# An antibody Fv against a GCN5-related N-acetyltransferase

A glutamate flanked by arginines sits in the middle of this site on a GCN5-related N-acetyltransferase from Eggerthellaceae. Both the heavy chain (HC) and the light chain (LC) of the starting antibody Fv reach it. All structures and binding outcomes here are computed predictions, not assay measurements.

Target sequence: MTCDPSTPTIREATQQDAAAIARLAEDAGMGTLTPRGTSYVALDGDRIVGFIRIVEAEGDRYVSPIVVDPQARRLGVGRALMQDARTRYGALLFVARGPAVPFYTALGCEQVERERISPDLGEDCDTCPDFAACRPVPMIYR

Starting Fv: VH: QVQLKQSDAELVKPGASVKISCKASGYNFTDRAMHWVKQKPEQGLDWIGYIYPKNDKTKYNEKFKDKVTLTADKSSSTASMHLNSLTSEDSAVYFCKRYVRDELYWGQGTTLTVSS VL: DILMTQSHKFMSTSVGDRVSITCKASQDVRRVLAWYQQKPGRSPKVLIYSASNRNTGVPDRFTGSGSGTDFTLTISNVQSEDLTDYFCQQSYPYPTTFGVGTKLELK

Numbering runs sequentially along each chain and follows no antibody scheme. Binder residues carry HC or LC, and residues without a prefix belong to the target. Each variant is compared with the parent, the best design up to that point.

In the starting model, the central glutamate, E115, forms a salt bridge with HC K97 and hydrogen bonds with LC Q89 and LC S91. To one side, the light chain covers the stretch from E110 to R114 and the loop around V137. To the other, the heavy chain meets R116, P119 and the acidic residues E58, D60, D120 and E123.

## CDR-L3 and the central stretch around R114

LC Y94A cuts a CDR-L3 tyrosine that rests against R114 down to a methyl group. The predicted effect is strongly negative. The modelled Fv has no reliable placement on the target, so there are no new contacts to read. An aromatic ring offers a broad face to an arginine side chain, and alanine probably leaves R114 without that support.

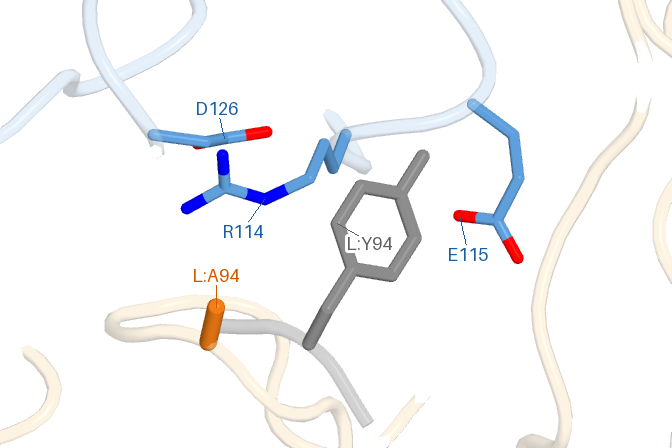
LC Y94A beside R114, E115 and D126, with the old side chain in gray, the new one in orange and target residues in blue. Each close-up shows one of several predicted models, with close polar atoms joined by dashes; some don't hold up in repeat predictions, and the text doesn't count them.

LC P93L replaces the neighbouring proline, which lies against F131. This edit is expected to help, and the variant becomes the parent. The leucine gives up F131 and only grazes R114 and R135. Elsewhere, HC K54 is no longer near the like charge of R36, but LC Q89 and LC S91 lose their hydrogen bonds to E115. These contacts do not readily explain the gain, though removing proline's backbone constraint may let the loop settle more comfortably.

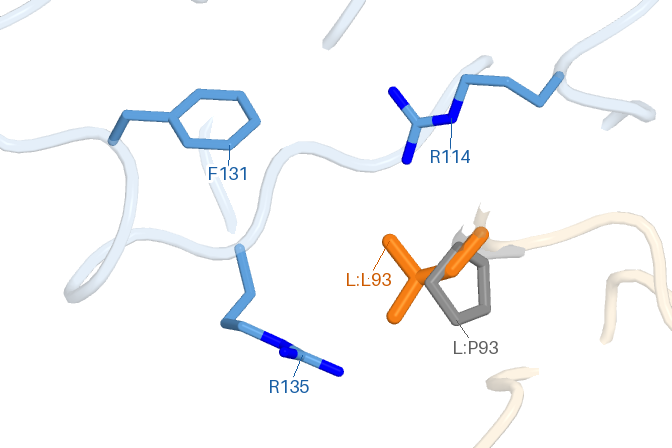
LC P93L with target residues R114, F131 and R135.

HC Y50L + LC Y92R changes a tyrosine in each chain. HC Y50, in CDR-H2, leans on P119, while LC Y92 touches V137 and hydrogen-bonds to the R135 backbone and, through its own backbone, to R114. Together the edits are predicted to weaken binding greatly, and no dependable binding pose emerges. Leucine may cover P119 less well than a flat ring, and arginine may be repelled by R114 and R135. Either edit could be responsible.

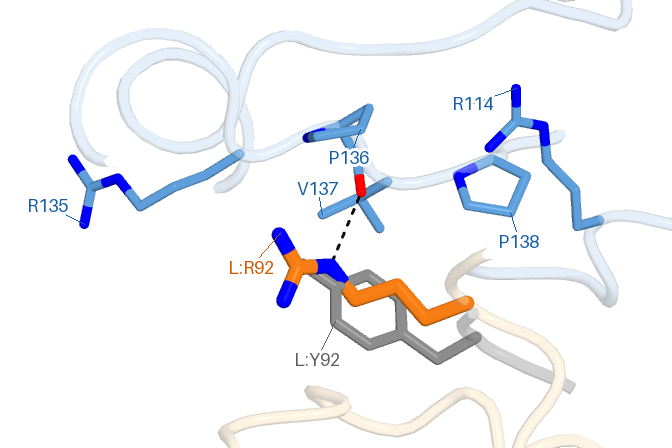
LC Y92R among R114, R135, P136 and V137.

HC R101L + LC S50D alters a CDR-H3 arginine whose backbone hydrogen-bonds to R116 and a CDR-L2 serine that bonds to the Q111 backbone. The pair is expected to hurt badly. HC L101 keeps the backbone bond, whereas LC D50 merely rests on Q111 and brings a negative charge close to E110. Trading a hydrogen bond for repulsion is the likelier cause, although the edits are not tested separately.

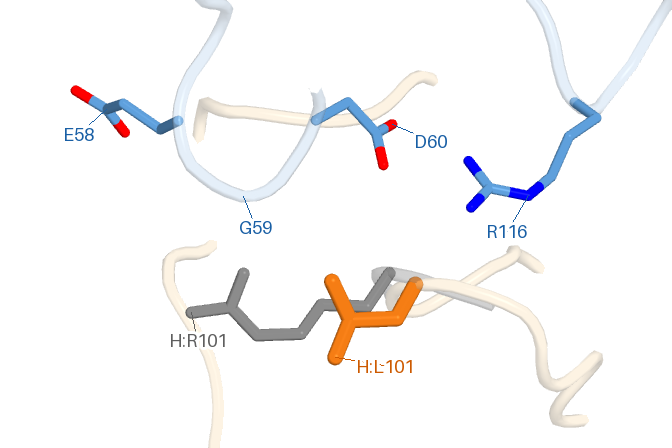
HC R101L with R116, E58 and D60.

HC N55M + LC Y92W replaces a CDR-H2 asparagine at the fringe of D120 and enlarges the tyrosine that meets R114, R135 and V137. The predicted effect is large and negative, and the model finds no convincing arrangement of the complex. Tryptophan is aromatic but bulkier and lacks the hydroxyl, so it may fit poorly against this loop. The methionine could also contribute.

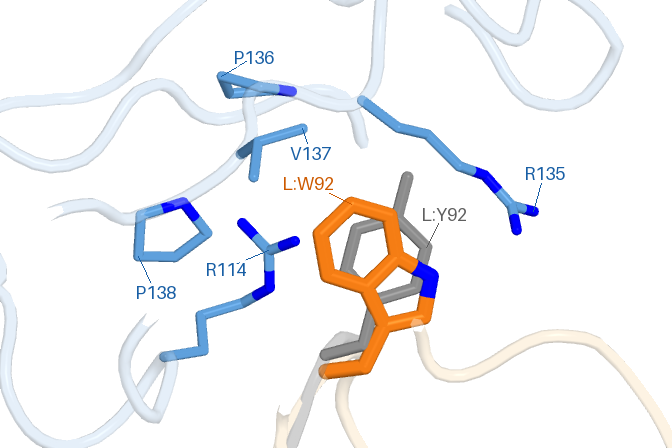
LC Y92W beside R114 and the loop from R135 to P138.

## The heavy chain at E58, D60 and D120

HC D31E + HC R32K makes charge-preserving edits in CDR-H1. HC D31 lies against the similarly charged E58, and HC R32 pairs with D60 while sitting near the positive R116. The variant is predicted to strengthen binding, and both edits carry forward.

HC E31 now forms a salt bridge with R36, touches A57 and makes backbone-mediated hydrogen bonds with E58 and S118. HC K32 keeps the D60 bridge, remains near R116 and adds contact with E58 and S118. HC R98 also gains a salt bridge to E58, while HC K57 loses its bridge to E123 and HC Y99 its bond to E113. The loop plausibly fits more closely around E58, but this comparison cannot credit either edit alone.

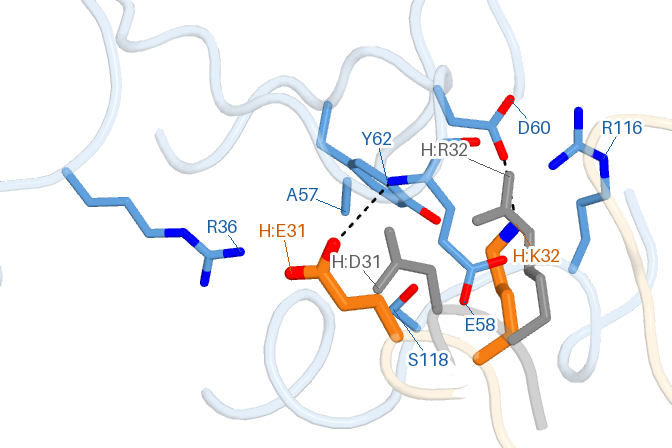
HC D31E + HC R32K with R36, E58, D60, R116 and S118.

HC Y52R puts arginine in place of a CDR-H2 tyrosine that lies across S118, P119 and D120 and hydrogen-bonds to D120. The edit is expected to hurt. The arginine makes salt bridges with E58 and D120 and still touches P119, but the S118 contact goes, and HC E31 lets go of R36 and A57. Exposed salt bridges compete with water, and here they apparently do not make up for a well-seated ring.

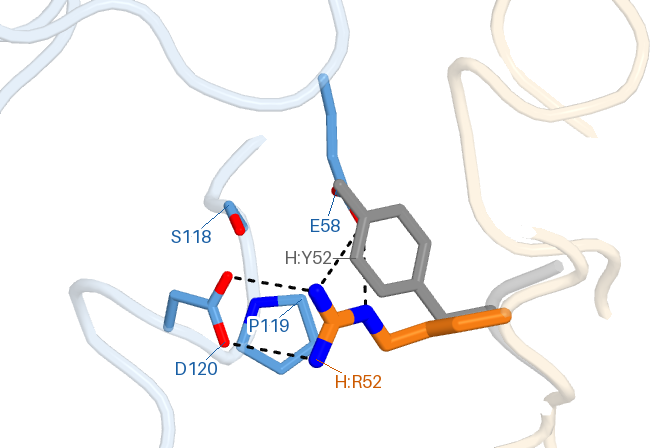
HC Y52R near E58, S118, P119 and D120, with the parent overlaid on the variant's pose.

HC Y99E + LC Y94R puts charges in place of the CDR-H3 tyrosine lying over E115 and R116 and the CDR-L3 tyrosine against R114. Binding is predicted to weaken sharply. The Fv adopts a different pose, in which HC E99 pairs with R36, and LC R94 meets E58 and D60 near the like charge of R116. These new salt bridges thus come at the cost of the original arrangement. Losing the LC Y94 ring would fit the earlier alanine result, but an acid placed by E115 may matter too.

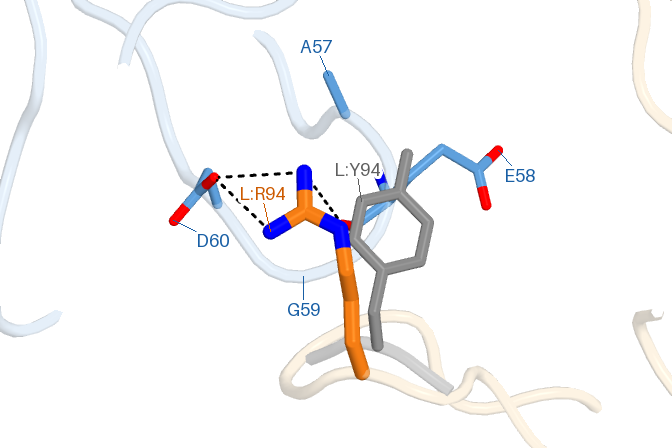
LC Y94R by A57, E58, G59 and D60, with the parent superimposed on the variant's pose.

## The flanks of the site, from V137 to R142 and P119

LC R30F + LC A34G edits CDR-L1, where the arginine contacts Q111 and V137 and the alanine only brushes E113. The predicted effect is positive, making this variant the parent. LC F30 settles against G98, V101, R135 and V137, while LC G34 has no consistent contact with the target.

Across the interface, HC Y52 gains a hydrogen bond to E58 and HC N55 gains one to D120, while HC E31 loses R36 and A57. Phenylalanine probably suits this largely nonpolar patch, and it removes a positive charge from the neighbourhood of R135. An indirect contribution from the glycine remains possible.

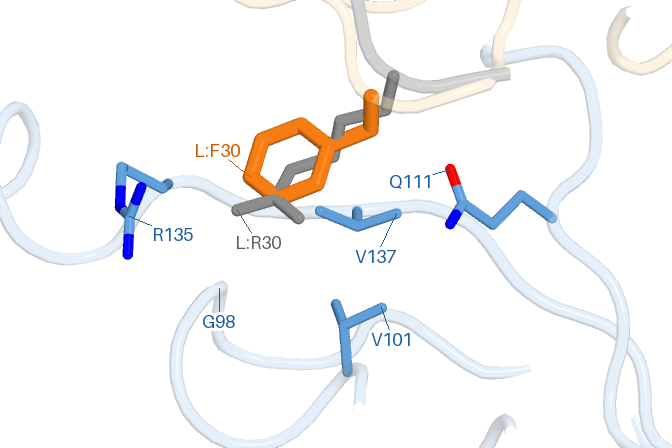
LC R30F with G98, V101, Q111, R135 and V137.

HC D102L + LC Y92F replaces a CDR-H3 aspartate that forms salt bridges with R116 and R142, and takes the hydroxyl off the tyrosine lying along R135, P136 and V137. The combination is predicted to weaken binding. HC L102 scarcely reaches either arginine. LC F92 retains P136, V137 and the backbone bond to R114 but loses R135, and HC E31 comes away from E58. The cost could come from a greasy side chain next to charged groups, from the missing hydroxyl, or from both.

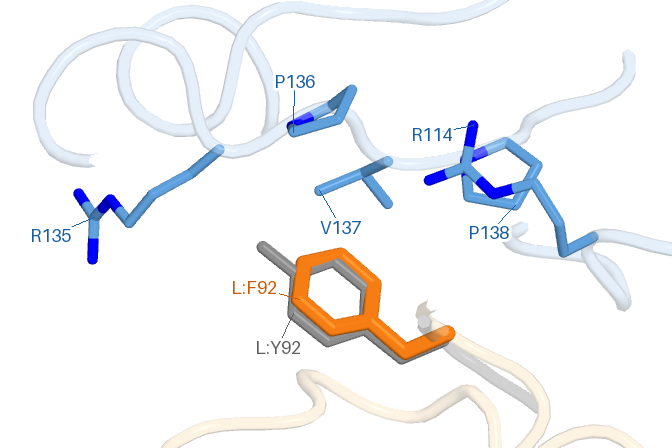
LC Y92F alongside R114, R135, P136 and V137.

HC Y52N + LC F30L shrinks the tyrosine spanning E58, P119 and D120 and the phenylalanine on the V101 patch. This is expected to hurt a great deal. HC N52 holds only a hydrogen bond to E58, LC L30 touches only V137, and HC K54 loses its salt bridge to D120. Each replacement keeps some of the old chemistry, polar or hydrophobic, but seems too small to cover the same surface.

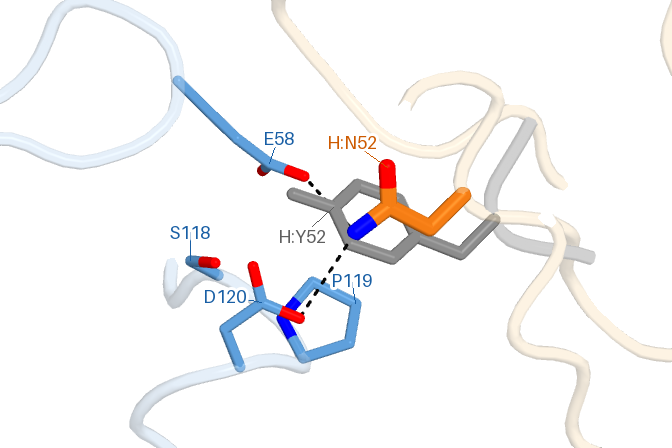
HC Y52N with E58, S118, P119 and D120.

## CDR-H3 and its neighbours over E113 to R116

HC Y99V + HC R101K changes the tyrosine that hydrogen-bonds to E113 and covers E115 and R116, along with an arginine now in only marginal contact with R116. Predicted binding is about the same, and the parent stays. HC V99 keeps just the R116 contact, and HC K101 bonds to R116 through its backbone. The ring and its bond to E113 appear dispensable, unless the lysine edit offsets their loss.

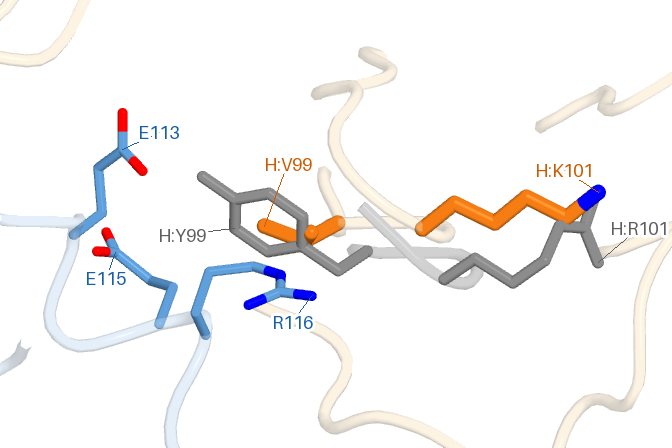
HC Y99V + HC R101K over E113, E115 and R116.

HC D102G removes the side chain that pairs with R116 and R142. The predicted effect is neutral, so the edit is not kept. Glycine makes only glancing contact with R116, while HC K32, HC Y99 and LC Y94 pick up contacts with E58, E113 and E115, respectively. The salt bridges seem to add little or to be easily compensated. Their loss alone is therefore unlikely to explain HC D102L + LC Y92F, which leaves the leucine itself or the missing hydroxyl as suspects.

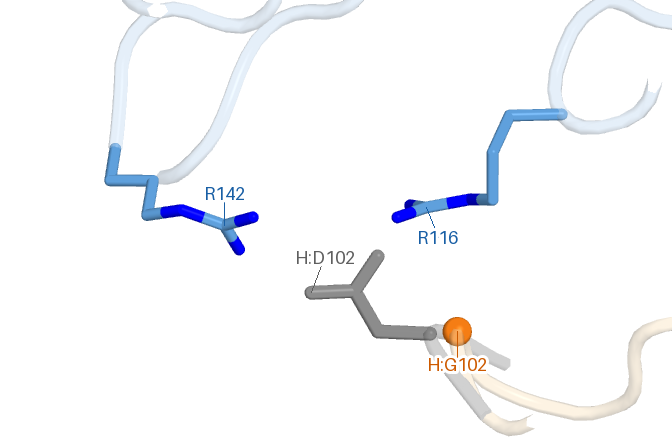
HC D102G next to R116 and R142.

HC R101Y + LC S91N swaps the arginine at the edge of R116 and a CDR-L3 serine that touches E113, hydrogen-bonds to E115 and pairs backbone to backbone with R114. The variant is expected neither to help nor to hurt, and the parent is retained. LC N91 keeps those contacts and adds bonds to the R114 and E115 backbone, while the HC Y101 backbone bonds to R116. LC T96 also gains a bond to E115, but HC N55 loses its bond to D120. The extra hydrogen bonds may do little more than replace those made with water.

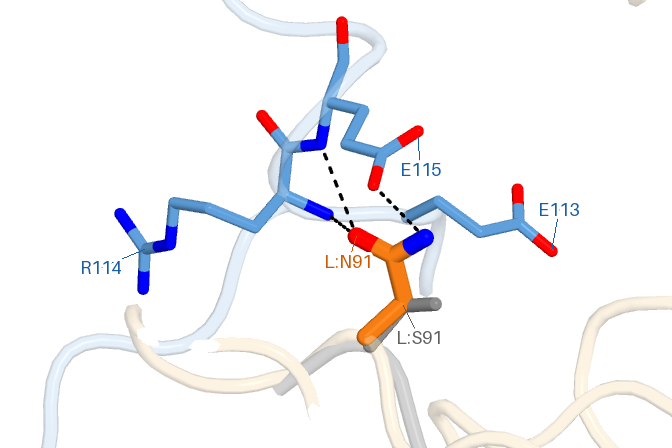
LC S91N with E113, R114 and E115.

## Contacts at Q111, E113 and E58

LC R31L replaces a CDR-L1 arginine that lies against Q111 and hydrogen-bonds to it through the binder's backbone. Predicted binding is essentially unchanged, and the edit is left behind. Leucine makes the same contacts, which suggests that the positive charge matters little here.

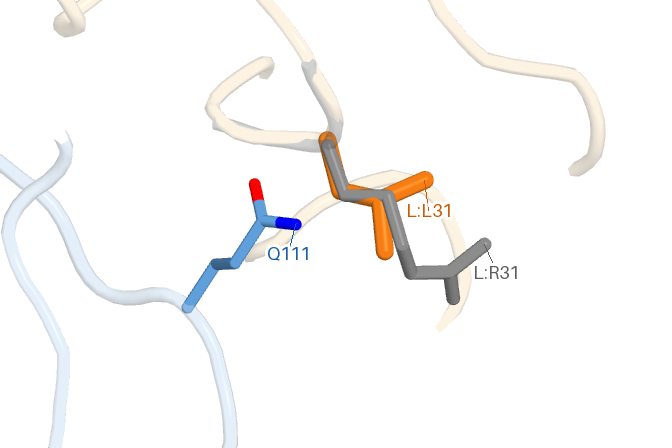
LC R31L beside Q111.

HC Y99R + LC F30G exchanges the tyrosine over E113, E115 and R116 for arginine and removes the ring that meets G98, V101, R135 and V137. The predicted effect is heavily negative. HC R99 forms a salt bridge with E113 and keeps R116, but LC G30 leaves the patch uncovered and only skims Q111. The links from HC N55 to D120 and from HC D102 to R142 also go. Since HC Y99 tolerates valine in another variant, losing the phenylalanine is the more plausible cause, though neither edit is isolated.

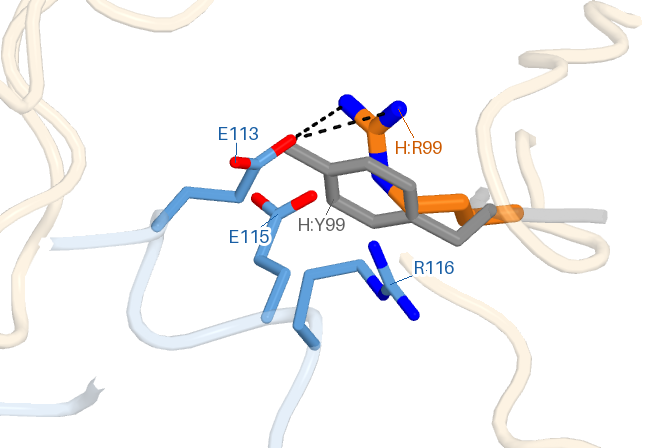
HC Y99R with E113, E115 and R116.

HC E31D restores the starting aspartate at a CDR-H1 position where glutamate now only rests against E58. No appreciable change in binding is predicted, and the parent keeps its glutamate. Aspartate touches E58 as well. This hints that HC R32K matters more in the earlier pair, although HC E31 may have contributed while it still reached R36.

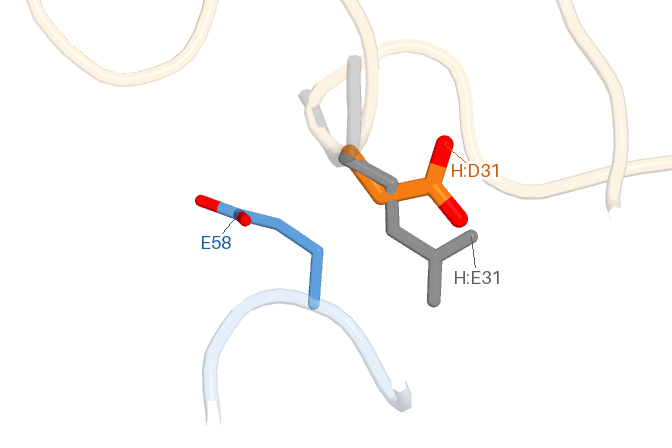
HC E31D beside E58.

## The whole interface

The best design overall carries HC D31E + HC R32K + LC R30F + LC A34G + LC P93L. It is predicted to bind far better than the starting Fv, and its interface is modelled with confidence.

Final Fv: VH: QVQLKQSDAELVKPGASVKISCKASGYNFTEKAMHWVKQKPEQGLDWIGYIYPKNDKTKYNEKFKDKVTLTADKSSSTASMHLNSLTSEDSAVYFCKRYVRDELYWGQGTTLTVSS VL: DILMTQSHKFMSTSVGDRVSITCKASQDVFRVLGWYQQKPGRSPKVLIYSASNRNTGVPDRFTGSGSGTDFTLTISNVQSEDLTDYFCQQSYLYPTTFGVGTKLELK

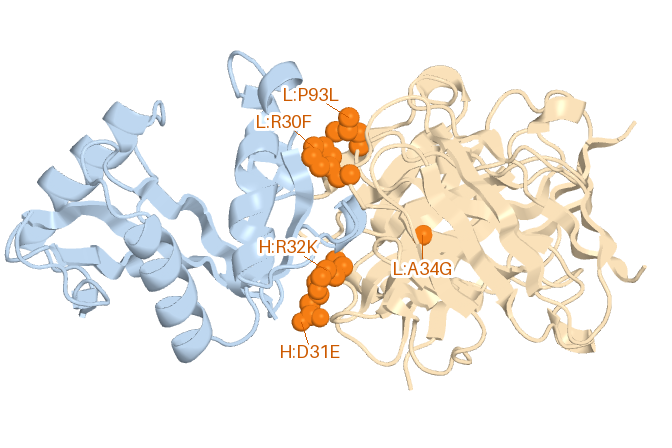
The whole final complex, with the target in pale blue, the binder in pale orange and side chains that differ from the start as orange spheres.

The predictions favor aromatic side chains spread around this charged site. The clearest cases, each tested by a single edit, are LC Y94 against R114 and HC Y52 across P119 and D120. Paired edits also support phenylalanine at LC 30 on the patch around V101 and V137, and tyrosine at LC 92 along R135 to V137. Leucine is preferred to proline at LC 93.

Between these rings, the favored design pairs HC K32 with D60, HC K54 with D120 and HC K97 with E115, although the latter two lysines are never edited. It also keeps a small, neutral hydrogen-bonding residue at LC 50. There appears to be more freedom at HC 31, HC 99, HC 101, HC 102, LC 31 and LC 91, where some replacements leave predicted binding level.

The predictions argue against shrinking the rings at HC 52, LC 30 and LC 94, against arginine or tryptophan at LC 92, and probably against an acid near E110. They also discourage trading a well-seated ring for a charged side chain, even where the target offers it a salt bridge.